Researcher: The target is a Clostridium helix-turn-helix conjugative transposon-like domain-containing protein, possibly just one domain of it: MLKSAKQELQRVVELAKKGDEKAKENIMLRFKPFVKLYVQAVSPVTRHENDLIKVGMLAVLNAIQSYDINKNNFVEYVEGLIKNSFKHAMEK

The starting binder is a nanobody, numbered sequentially rather than by an antibody scheme: QVQLQESGGGLVQAGGSLRLSCAASGNTSGISVNGWYRQAPGKEREFVAGIAGDVTNYADSVKGRFTISRDNAKNTVYLQMNSLKPEDTAVYYCAAWDGNLVRLYWGQGTQVTVSS

Where does it sit?

Modeller: On a mostly helical, hydrophobic patch. In CDR3, binder W97 lies against target F31 and F34 and hydrogen-bonds to E79. In CDR1, binder V33 meets target F34 and L37, while framework Y37 and F47 meet target Q40. In CDR2, binder N57 hydrogen-bonds to the target backbone at Q40 and S43. All structures and effects on binding here are computed, not measured.

Researcher: What does the binder mutation D98S do?

Modeller: It is expected to help, and becomes the baseline. Neither aspartate nor serine at this CDR3 position keeps a steady hold on the target, so the contacts don't explain the gain.

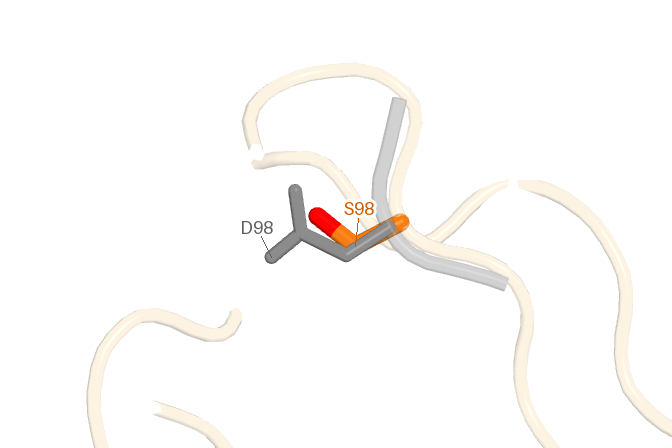
D98S, with no target residue near enough to draw; close-ups show old side chains gray, new ones orange and target residues blue. The close-ups each come from a single predicted structure, whose polar contacts are dashed; a bond that most other predictions lack is treated as absent in the text.

Researcher: And W97M?

Modeller: That is expected to hurt badly, so tryptophan stays. The candidate has no reliable predicted pose. Flexible methionine presumably cannot replace a broad ring that covers two target phenylalanines and donates a hydrogen bond.

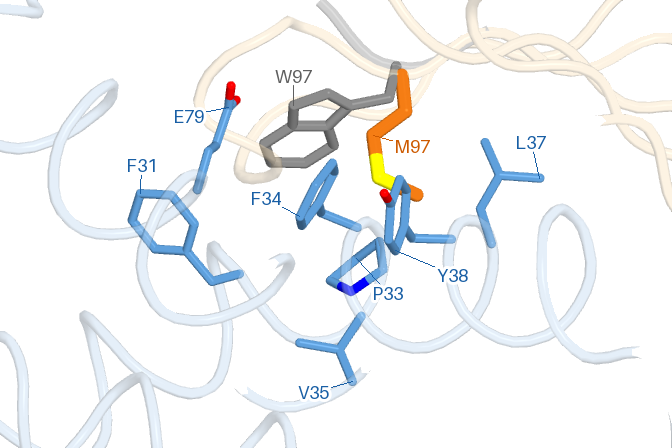
W97M laid onto the earlier pose, with target F31, F34 and E79.

Researcher: What about G50M with T56Y, in CDR2?

Modeller: The pair is expected to hurt greatly and is dropped. Both original residues graze target A41. Methionine now presses against target Y38 and A41, while tyrosine finds no lasting contact. Despite some new contacts elsewhere, binder V33 and A52 lose target Y38, and binder Y37 loses its hydrogen bond to Q40. Added bulk may displace these neighbours, but neither mutation is isolated.

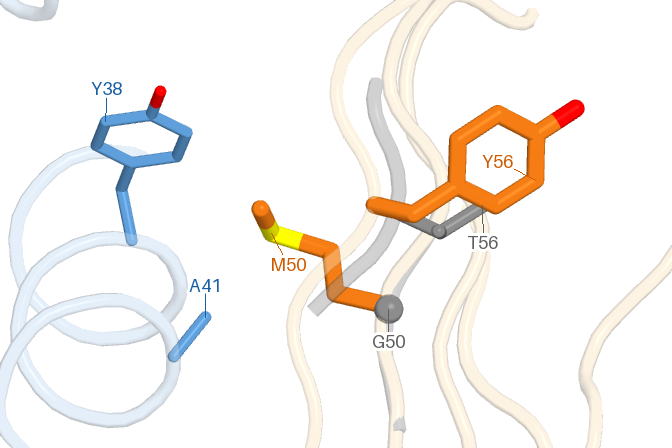
G50M and T56Y near target Y38 and A41, with the old binder laid onto the new pose.

Researcher: How does S32A with L104Y fare?

Modeller: It is expected to hurt severely, leaving the baseline unchanged. Binder S32 brushes target F34 and E79, and L104 rests on target P33, but the candidate cannot be placed with confidence. Tyrosine may be too large there, though losing serine could also matter.

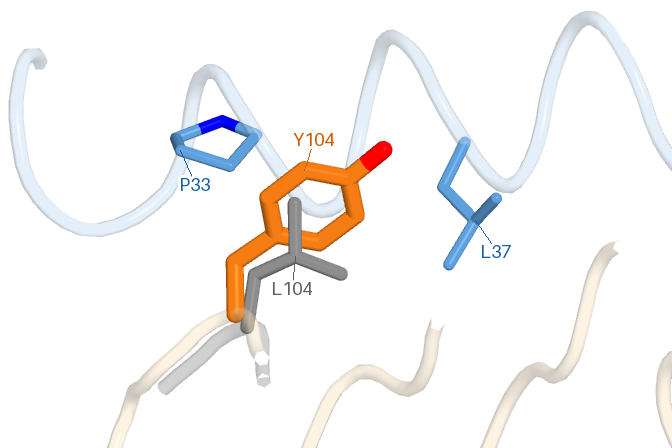
L104Y beside target P33 and L37.

Researcher: And V55R with L101E?

Modeller: Together they are expected to help, and both join the baseline. Arginine keeps valine's contact with target V42. In CDR3, glutamate grazes target A5, where leucine had no steady partner, and neighbouring binder N100 gains a hydrogen bond to target K6. Polar side chains may suit these edges, but the credit cannot be divided.

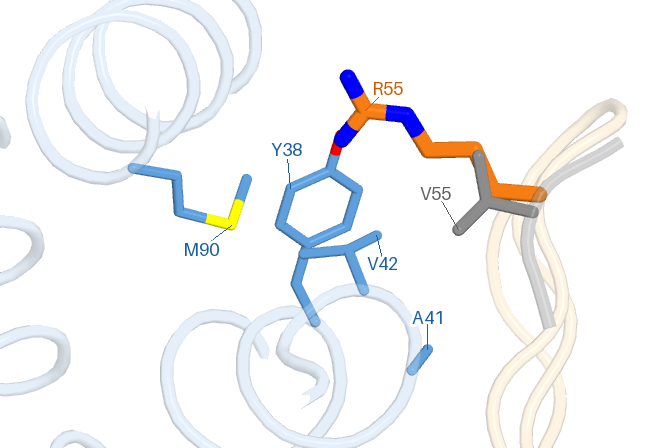
V55R among target Y38, A41, V42 and M90.

Researcher: What happens with W97Y?

Modeller: This mutation is expected to hurt a great deal and is not kept. Tyrosine retains target F34 and the hydrogen bond to E79 but loses F31. Binder N100 also loses its bond to K6, and V102 trades target L9 for V75. An aromatic donor alone seems insufficient; tryptophan's larger ring probably matters.

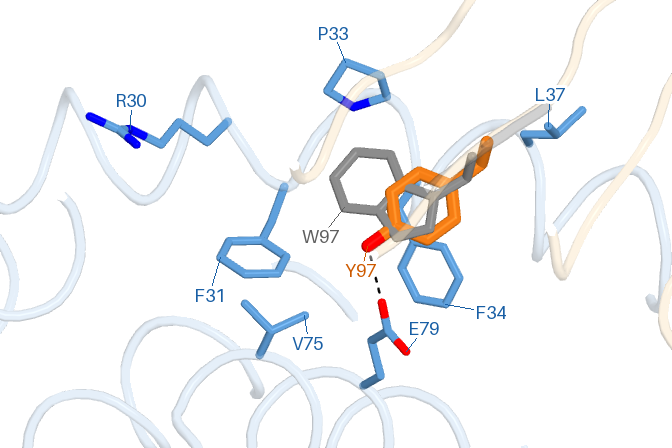
W97Y with target F31, F34, V75 and E79.

Researcher: And V33I with W97V?

Modeller: That candidate is expected to hurt binding heavily and is set aside. In the baseline, binder V33 nestles against target F34, L37 and Y38, and W97 spans F31 and F34; afterwards, no dependable pose emerges. Losing tryptophan could account for this, so isoleucine's own effect is unknown.

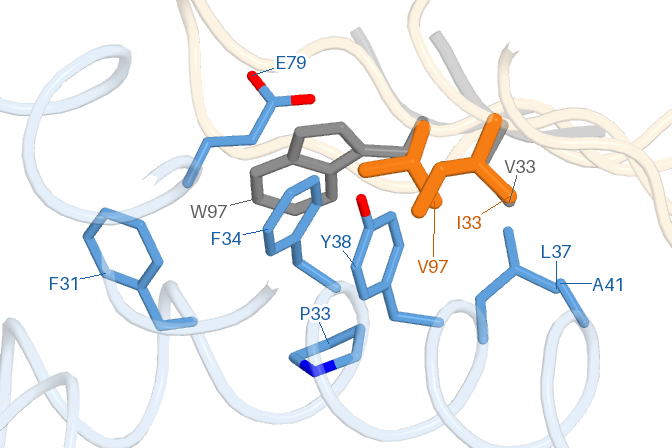
V33I and W97V with target F31, F34, L37 and Y38.

Researcher: What about G35A with N57D?

Modeller: They are expected to hurt substantially, and neither is kept. Binder position 35, in CDR1, still only skims target L37. Aspartate loses asparagine's hydrogen bonds to the target backbone at Q40 and S43, plausibly because its charged side chain cannot donate them. Alanine may contribute too.

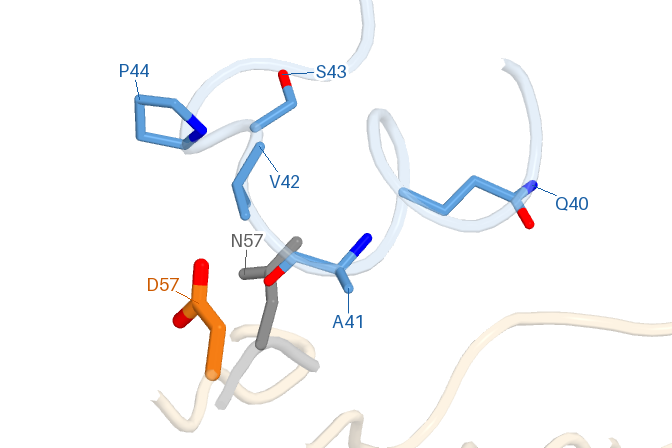
N57D beside target Q40, A41, V42 and S43.

Researcher: How about N100D?

Modeller: It is expected to make little difference, so N100 stays. The hydrogen bond to target K6 becomes a salt bridge, with packing retained. The cost of taking water away from the charges may offset their attraction.

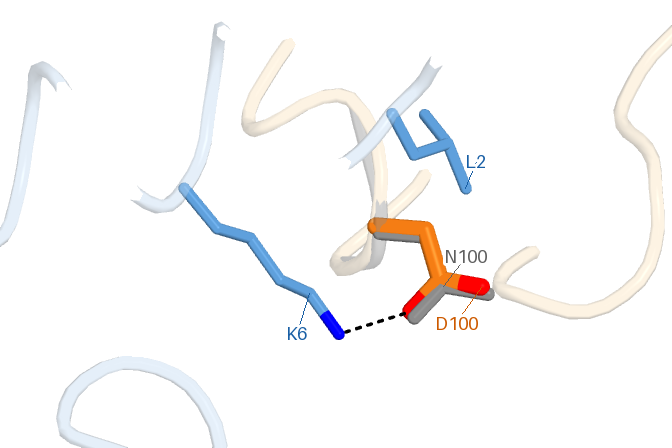
N100D with target L2 and K6.

Researcher: And N57Q?

Modeller: No real change is expected, and the baseline stands. Glutamine keeps the hydrogen bond to target S43's backbone and the contact with A41, while leaning on Q40 instead of bonding to it. That fits a preference for an amide here.

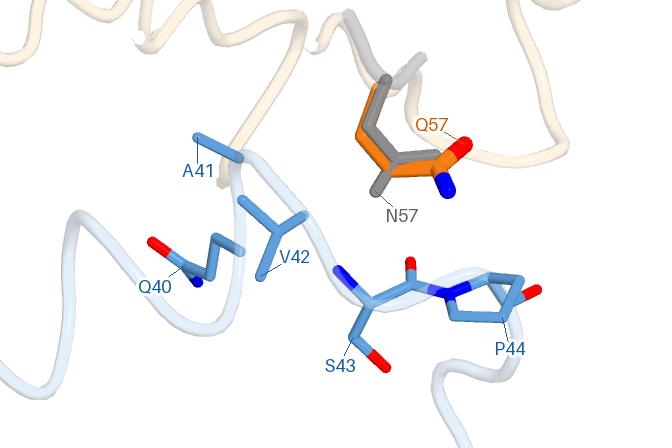
N57Q alongside target Q40, A41 and S43.

Researcher: What do N100L and L104V do together?

Modeller: They are expected to hurt and are discarded. Leucine gives up asparagine's contact and hydrogen bond with target K6, while valine still reaches target P33. The lost polar contact is a plausible cause, but the shorter side chain at 104 could share responsibility.

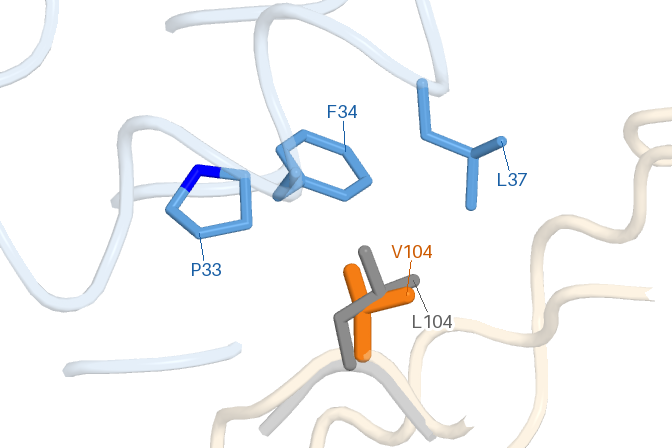
L104V near target P33, F34 and L37.

Researcher: And G99D, in CDR3?

Modeller: It is expected to help, and enters the baseline. Glycine lightly touches target K6, V75 and E79. Aspartate sits near the like charge of E79, normally unfavorable, and binder V102 loses target L9. These contacts don't account for the improvement.

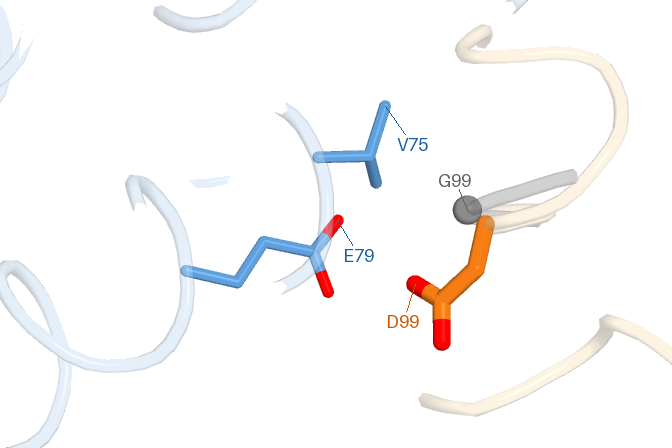
G99D with target V75 and E79.

Researcher: What does G35V do?

Modeller: Valine is expected to hurt sharply, so glycine remains. It sits against target L37, which glycine only grazes, and binder L104 gains contact with L37 too. More contact need not mean a better fit: this spot may need to stay small for the target helix to settle.

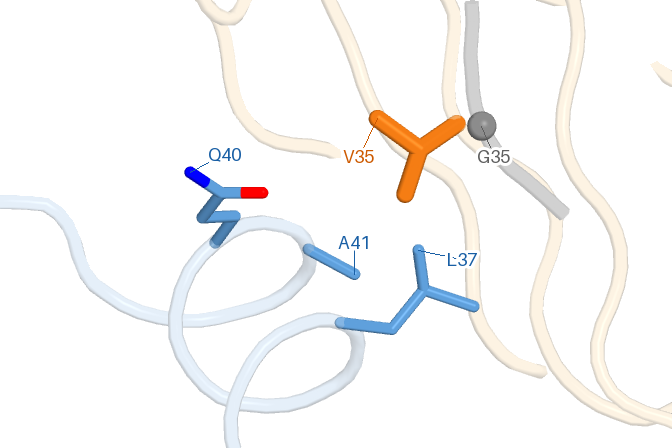
G35V beside target L37, Q40 and A41.

Researcher: And R55W with N57A?

Modeller: The combination is expected to hurt badly and is not carried forward. Binder R55 normally meets target V42 while N57 holds the nearby backbone, but this candidate has no trustworthy pose. Alanine removes the amide and tryptophan adds rigid bulk; either could be responsible.

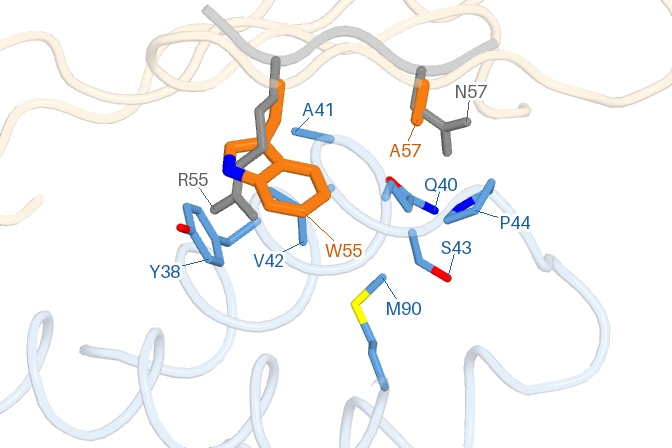
N57A and R55W with target Q40, A41, V42 and S43.

Researcher: How does T56K fare?

Modeller: It is expected to be roughly neutral, and threonine stays. Both residues merely brush target A41, suggesting this side chain contributes little.

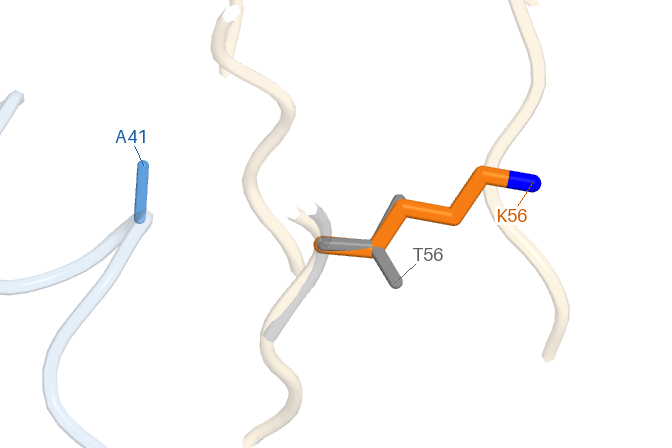
T56K next to target A41.

Researcher: And R55K?

Modeller: Predicted binding is about the same, so arginine remains. Lysine preserves the contact with target V42, and both offer a long, flexible chain with a positive tip.

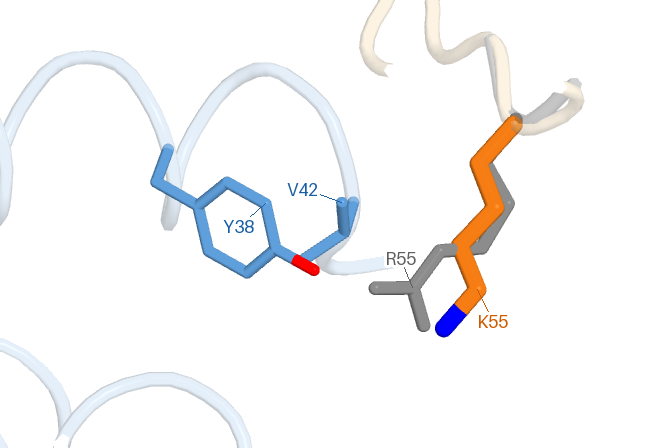
R55K with target Y38 and V42.

Researcher: Which design comes out best overall?

Modeller: The one carrying V55R, D98S, G99D and L101E. Its interface is confidently modelled, and it is predicted to bind far better than the start: QVQLQESGGGLVQAGGSLRLSCAASGNTSGISVNGWYRQAPGKEREFVAGIAGDRTNYADSVKGRFTISRDNAKNTVYLQMNSLKPEDTAVYYCAAWSDNEVRLYWGQGTQVTVSS

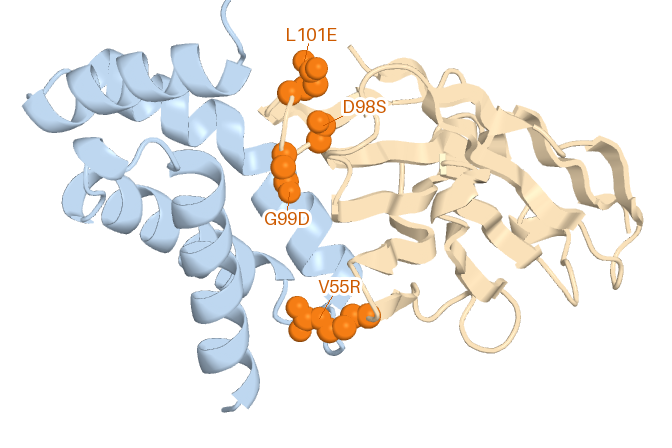
The final complex, with the target pale blue, the binder pale orange and side chains that differ from the start as orange spheres.

Researcher: What does this target want from a binder?

Modeller: The predictions favor a hydrophobic centre secured by hydrogen bonds. Binder 97 should be tryptophan, covering target F31, P33 and F34 and bonding to E79. Binder 57 suits an amide, asparagine or glutamine, that can bond to the target backbone. Binder V33, Y37, F47, A52, V102 and L104 supply the surrounding packing, though none is varied alone.

Around that centre, the predictions favor polar binder residues: serine at 98, aspartate at 99, and arginine or lysine at 55 together with glutamate at 101. Position 100 accepts asparagine or aspartate. They argue against replacing W97 or putting valine in place of G35 and, less certainly because those mutations come in pairs, against bulk at 50, removing the amide at 57, leucine at 100 or resizing L104.